# Substitutions in an antibody Fv against a streptococcal cytoplasmic protein

The target was a cytoplasmic protein from Streptococcus: MIMNKFQAFKETLSAESLKAVYDETRLEVASDEREGTEAFSVALATQMAINLIEKYHDWLNDNSK

The starting Fv, with heavy (HC) and light (LC) chains each numbered sequentially: VH: QVQLKESGPGLVAPSQSLSITCTVSGFSVAINGVNWVRQPPEKGLEWLGMIIVLDLTTYNSALKSRLSITKDNSKSQVFLKMNSLQTDDTARYYCAMPFRRRGFTYWGQGTLVTVSA VL: NIMMTQSPSSLAVSAGEKVTMSCKSSQSFPNSDLFNRLIAWYQQKPGQSPKLLIYWASNRASGVPDRFTGSGSGTDFTLTINSVQTEDLAVYYCHQEFGRQTFGGGTKLEIK

All structures and outcomes described here were predicted by computation, and none was measured.

## CDR-H2 and the target loop around Ala30

The first mutant carried tyrosine in place of HC Thr58 and outperformed the starting design in silico. Threonine had only grazed target Ala30 and Ser31, whereas tyrosine rested against Ala30 and hydrogen-bonded to its backbone. The longer reach probably explained the gain, which came although HC Arg101 exchanged its salt bridge to target Glu24 for one to Glu54. This mutant became the parent.

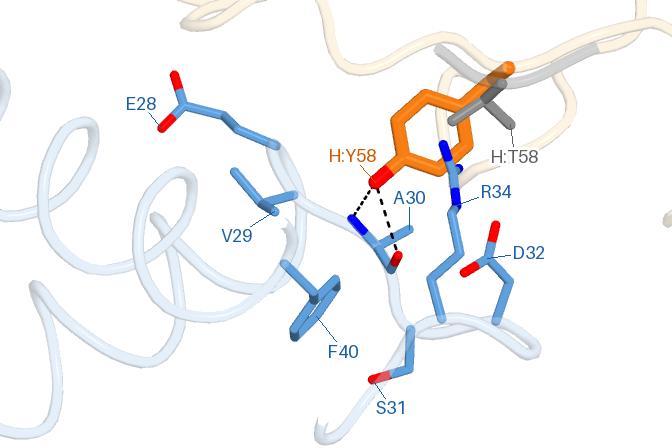
Tyrosine (orange) in place of HC Thr58 (gray), with target residues including Ala30 and Ser31 in blue. In every panel, a dashed line is a polar contact in that particular model; only those that persist from model to model count as bonds in the text.

Glutamate in place of HC Tyr58, arginine in place of LC Glu97 and leucine in place of LC Phe98 together ranked lower, so the parent was kept. Glutamate hydrogen-bonded to target Ser31 but gave up the Ala30 contacts. Leucine merely brushed target Leu27, against which phenylalanine had packed, and LC position 97 stayed peripheral. Removing two aromatic rings may have loosened the fit.

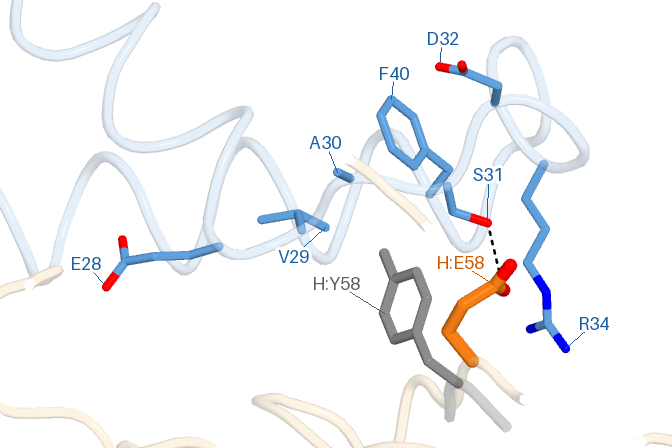
Glutamate in place of HC Tyr58, near target Ala30, Ser31 and Asp32.

## The CDRs against the target helices

With phenylalanine in place of HC Arg101, the design ranked higher and became the parent. Arginine had formed salt bridges with target Glu28 and Glu54 and a hydrogen bond with Asn51. The ring instead lay against Leu27 and Glu28, while LC Arg37 gained packing with target Glu24. Despite the surrounding acids, covering nonpolar surface appeared to be worth more here than pairing charges.

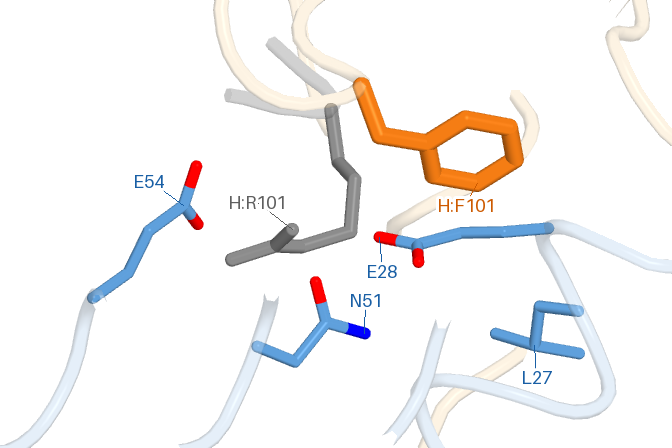
Phenylalanine in place of HC Arg101, among target Leu27, Glu28, Asn51 and Glu54.

The next mutant combined arginine in place of HC Leu54, isoleucine in place of LC Leu38 and leucine in place of LC Glu97, and it outperformed the parent in silico. Arginine, whose long aliphatic stem can lie along a helix, kept target Val42 and Thr46 and added Ala43. LC Ile38 remained on target Leu27, now joined by LC Phe29, while LC Leu34 left target Glu24. LC position 97 made no lasting contact before or after. No substitution could be credited alone, and all three were carried forward.

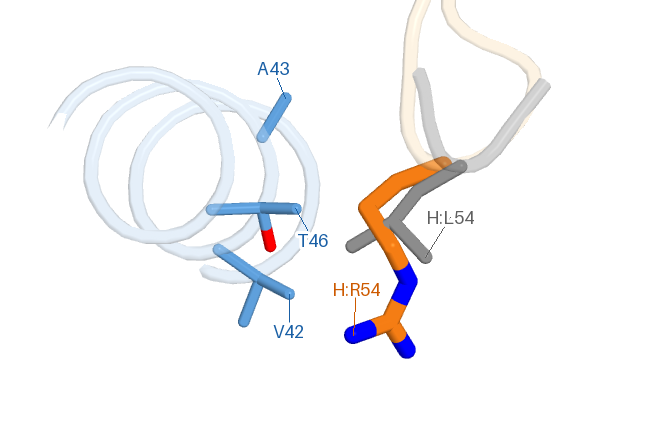
Arginine in place of HC Leu54, beside target Val42, Ala43 and Thr46.

Arginine in place of HC Val53, lysine in place of HC Thr57 and methionine in place of HC Arg100 ranked far lower and were discarded. In the parent, these positions had respectively packed against target Ala43 and Thr46, made a backbone hydrogen bond to Arg34, and formed a salt bridge with Asp58. The mutant could not be placed reliably on the target, so crowding at the small valine's site and loss of the charge pair remained conjectures.

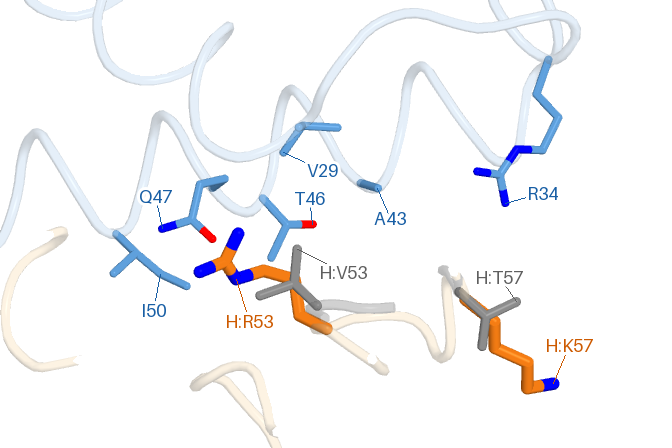
Arginine in place of HC Val53 and lysine in place of HC Thr57, overlaid on the parent's pose near target Arg34, Ala43 and Thr46.

A mutant with leucine in place of HC Ile52, glycine in place of HC Thr57 and tyrosine in place of LC Ile38 underperformed severely in silico and was not retained. Leucine still met target Val29, but glycine's backbone bonded to Ser31 and Asp32 instead of Arg34. Tyrosine kept target Leu27 and added hydrogen bonds to Glu28 and the Glu24 backbone. Meanwhile, HC Ile31 lost target Ile50, and HC Arg54 lost target Ala43 and Thr46, suggesting that new hydrogen bonds did not repay the lost helix packing.

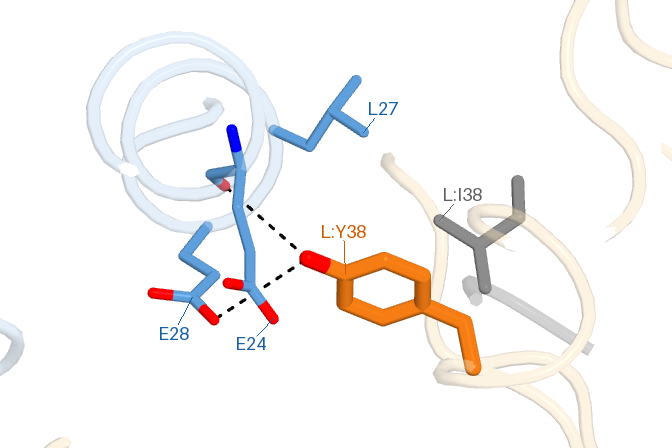
Tyrosine in place of LC Ile38, with target Glu24, Leu27 and Glu28.

Leucine in place of HC Arg54, with tyrosines in place of LC Phe35 and LC Ile39, ranked about level with the parent, which was kept. Leucine lost target Ala43. LC Tyr35 reached target Leu27 as LC Phe29 left it, and LC Tyr39 found no steady partner. These small changes may have offset one another, or each may have mattered little.

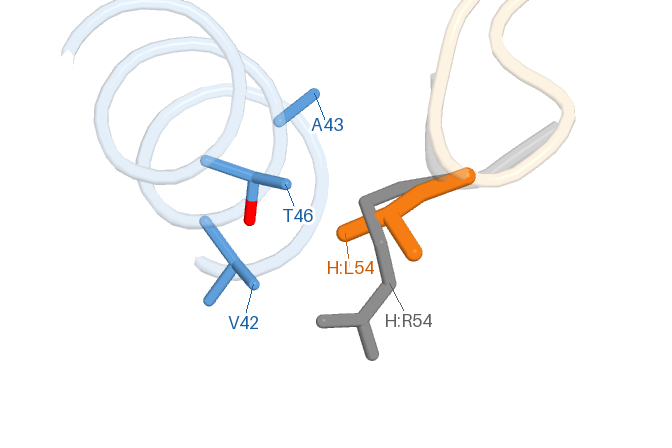
Leucine in place of HC Arg54, beside target Val42, Ala43 and Thr46.

## The target surface from Leu27 to Ala43

Histidine in place of HC Leu56, asparagine in place of HC Thr57 and tyrosine in place of LC Phe29 were together expected to hurt greatly and were dropped. Leucine had nestled against target Arg34, Phe40 and Ala43, next to threonine's backbone bond to Arg34, and phenylalanine had touched Leu27. No trustworthy arrangement emerged for the mutant. A polar histidine may have suited leucine's largely nonpolar site poorly, but its effect was not isolated.

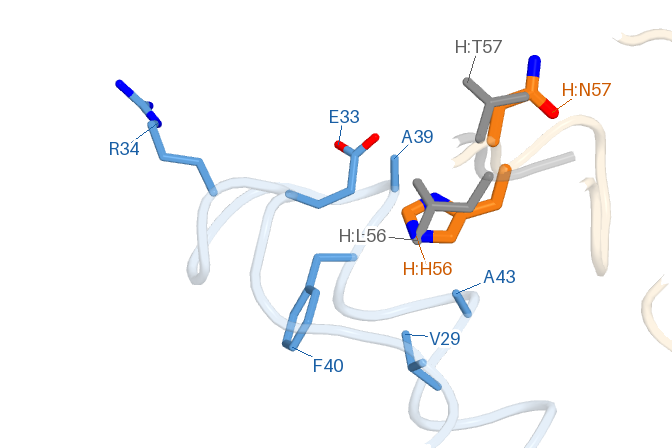
Histidine in place of HC Leu56 and asparagine in place of HC Thr57, near target Arg34, Phe40 and Ala43.

With leucine in place of HC Arg54, serine in place of HC Tyr58 and arginine in place of HC Phe101, the design ranked lower, and the parent stood. Serine engaged target Ser31 and Asp32 rather than Ala30, and the backbone bond of HC Thr57 moved from target Arg34 to Asp32. Leucine lost target Thr46, while arginine traded Leu27 for a salt bridge with Glu24. The loss of two rings that had each helped alone was the likeliest cause.

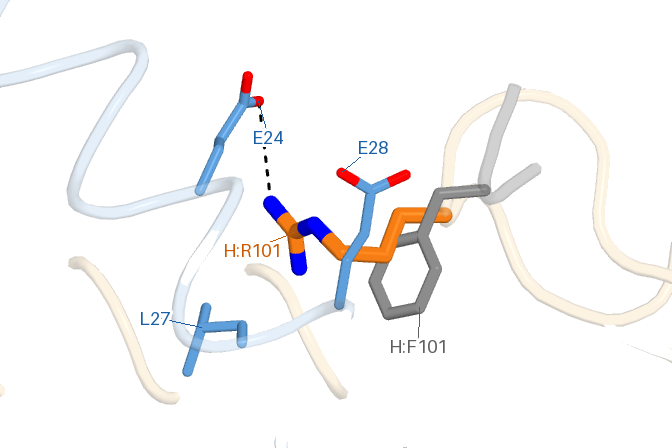
Arginine in place of HC Phe101, with target Glu24, Leu27 and Glu28.

Methionine in place of LC Phe98 left the ranking essentially unchanged and was not adopted. It preserved the packing against target Leu27 but not that against Ala30. A flexible nonpolar side chain thus seemed sufficient here, provided that it still reached Leu27.

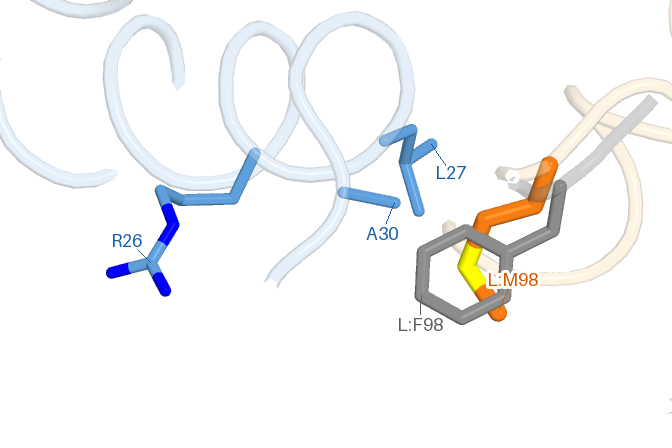
Methionine in place of LC Phe98, near target Arg26, Leu27 and Ala30.

Another mutant joined leucine in place of HC Arg54, arginine in place of HC Phe101 and leucine in place of HC Phe104. It underperformed in silico and was set aside. HC Leu54 retained the helix contacts, and HC position 104 had no steady contact in either form. HC Arg101 formed salt bridges with target Glu24, Glu28 and Glu54, yet both it and LC Phe29 were off target Leu27. Charge pairs again appeared a poor exchange for covering that leucine.

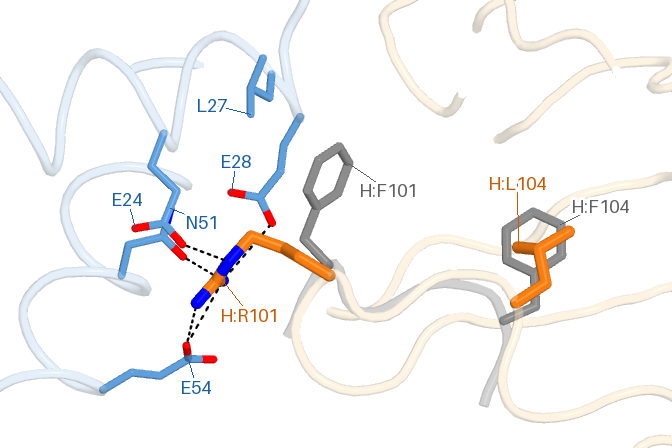
Arginine in place of HC Phe101 and leucine in place of HC Phe104, with target Glu24, Leu27, Glu28 and Glu54.

## The acidic patches and the helix face around Thr46

Tyrosine in place of HC Arg54, lysine in place of LC Arg37 and aspartate in place of LC Phe98 ranked far lower, leaving the parent unchanged. Tyrosine preserved the contacts with target Val42, Ala43 and Thr46. Lysine, although still positive, lost the salt bridge to target Glu24, and aspartate scarcely reached Leu27, which LC Phe29 also left. The contacts therefore pointed to the LC substitutions, which broke a charge pair and put an acid beside nonpolar surface.

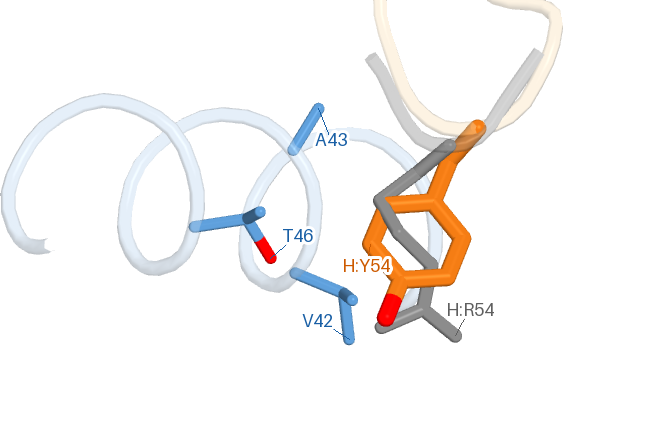
Tyrosine in place of HC Arg54, beside target Val42, Ala43 and Thr46.

The combination of threonine in place of HC Ile31, serine in place of HC Arg100 and glycine in place of LC Arg37 was expected to hurt severely and was not kept. Isoleucine had leaned on target Ile50, and the arginines had paired with Asp58 and Glu24, respectively. The mutant's placement was too uncertain to interpret, although removing salt bridges to both acidic patches offered a plausible explanation.

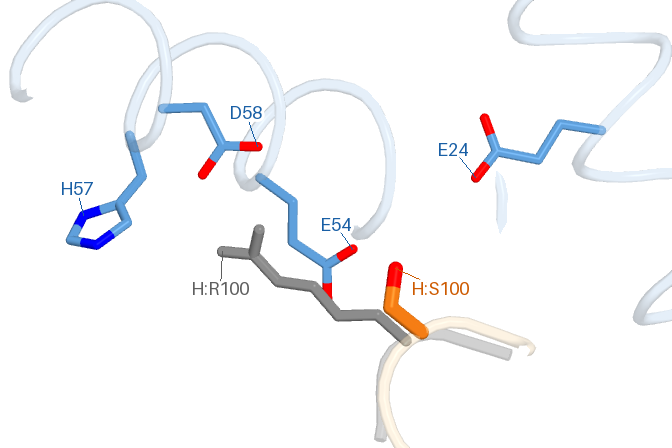
Serine in place of HC Arg100, overlaid on the parent's pose near target Glu54, His57 and Asp58.

Threonine in place of HC Val53, tryptophan in place of LC Phe29 and tyrosine in place of LC Phe98 performed on a par with the parent in silico and did not displace it. Threonine, similar in shape to valine, held target Ala43 and Thr46. Tryptophan lost target Leu27, while tyrosine kept Leu27 and Ala30 and hydrogen-bonded to the Ser31 backbone. The LC Phe29 contact was apparently either dispensable or compensated.

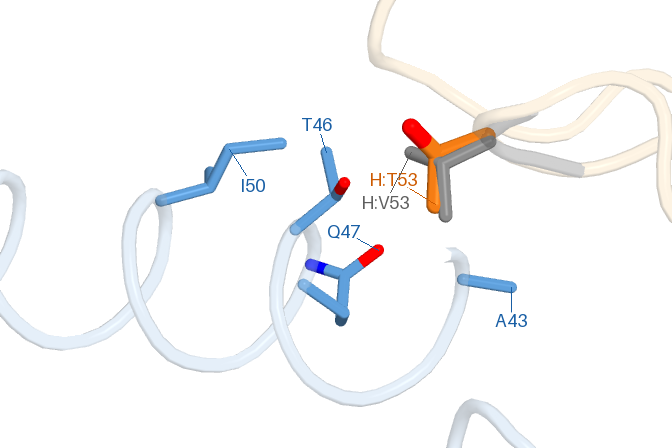
Threonine in place of HC Val53, with target Ala43, Thr46, Gln47 and Ile50.

A mutant bearing threonine in place of HC Ile31, phenylalanine in place of HC Arg100 and leucine in place of LC Phe29 ranked lower and was discarded. Threonine still met target Ile50, whereas leucine only skimmed Leu27. Phenylalanine maintained the packing against target Glu54 but could not form the salt bridge with Asp58. That loss was a likely contributor, since every mutant lacking HC Arg100 ranked lower, though none changed it alone.

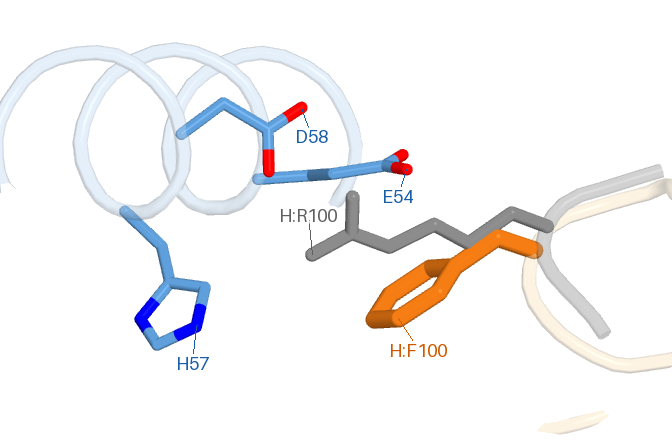
Phenylalanine in place of HC Arg100, near target Glu54, His57 and Asp58.

## The interface as a whole

The best design was the fourth mutant: VH: QVQLKESGPGLVAPSQSLSITCTVSGFSVAINGVNWVRQPPEKGLEWLGMIIVRDLTYYNSALKSRLSITKDNSKSQVFLKMNSLQTDDTARYYCAMPFRFRGFTYWGQGTLVTVSA VL: NIMMTQSPSSLAVSAGEKVTMSCKSSQSFPNSDLFNRIIAWYQQKPGQSPKLLIYWASNRASGVPDRFTGSGSGTDFTLTINSVQTEDLAVYYCHQLFGRQTFGGGTKLEIK

It carried the substituted residues HC Arg54, HC Tyr58, HC Phe101, LC Ile38 and LC Leu97, ranked far higher than the starting design, and had a confidently predicted interface.

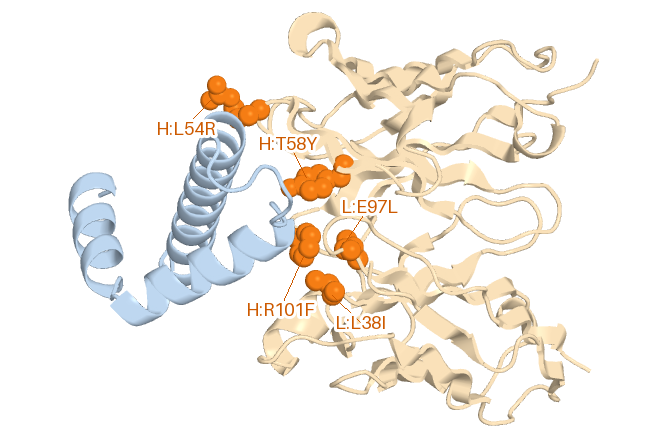
The final complex, with the target pale blue, the binder pale orange and side chains differing from the start as orange spheres.

The predictions favored nonpolar packing supported by selected salt bridges. The clearest evidence was for tyrosine at HC 58, reaching target Ala30, and phenylalanine at HC 101, covering target Leu27 and Glu28. LC Leu34, LC Ile38 and LC Phe98 also surrounded that leucine, with methionine or tyrosine tolerated at LC 98. Along the target helix from Phe40 to Ile50, the favored designs had isoleucine at HC 31, a small branched residue at HC 53, arginine or leucine at HC 54, and leucine at HC 56. HC Arg100, LC Arg37 and LC Arg100 paired with target Asp58, Glu24 and Asp32, respectively.

The predictions disfavored arginine at HC 101, despite its salt bridges. Less certainly, because the substitutions came in groups, they also disfavored replacing HC Thr57, HC Arg100 or LC Arg37, adding bulk at HC 53 or LC 38, and placing an acid at HC 58 or LC 98.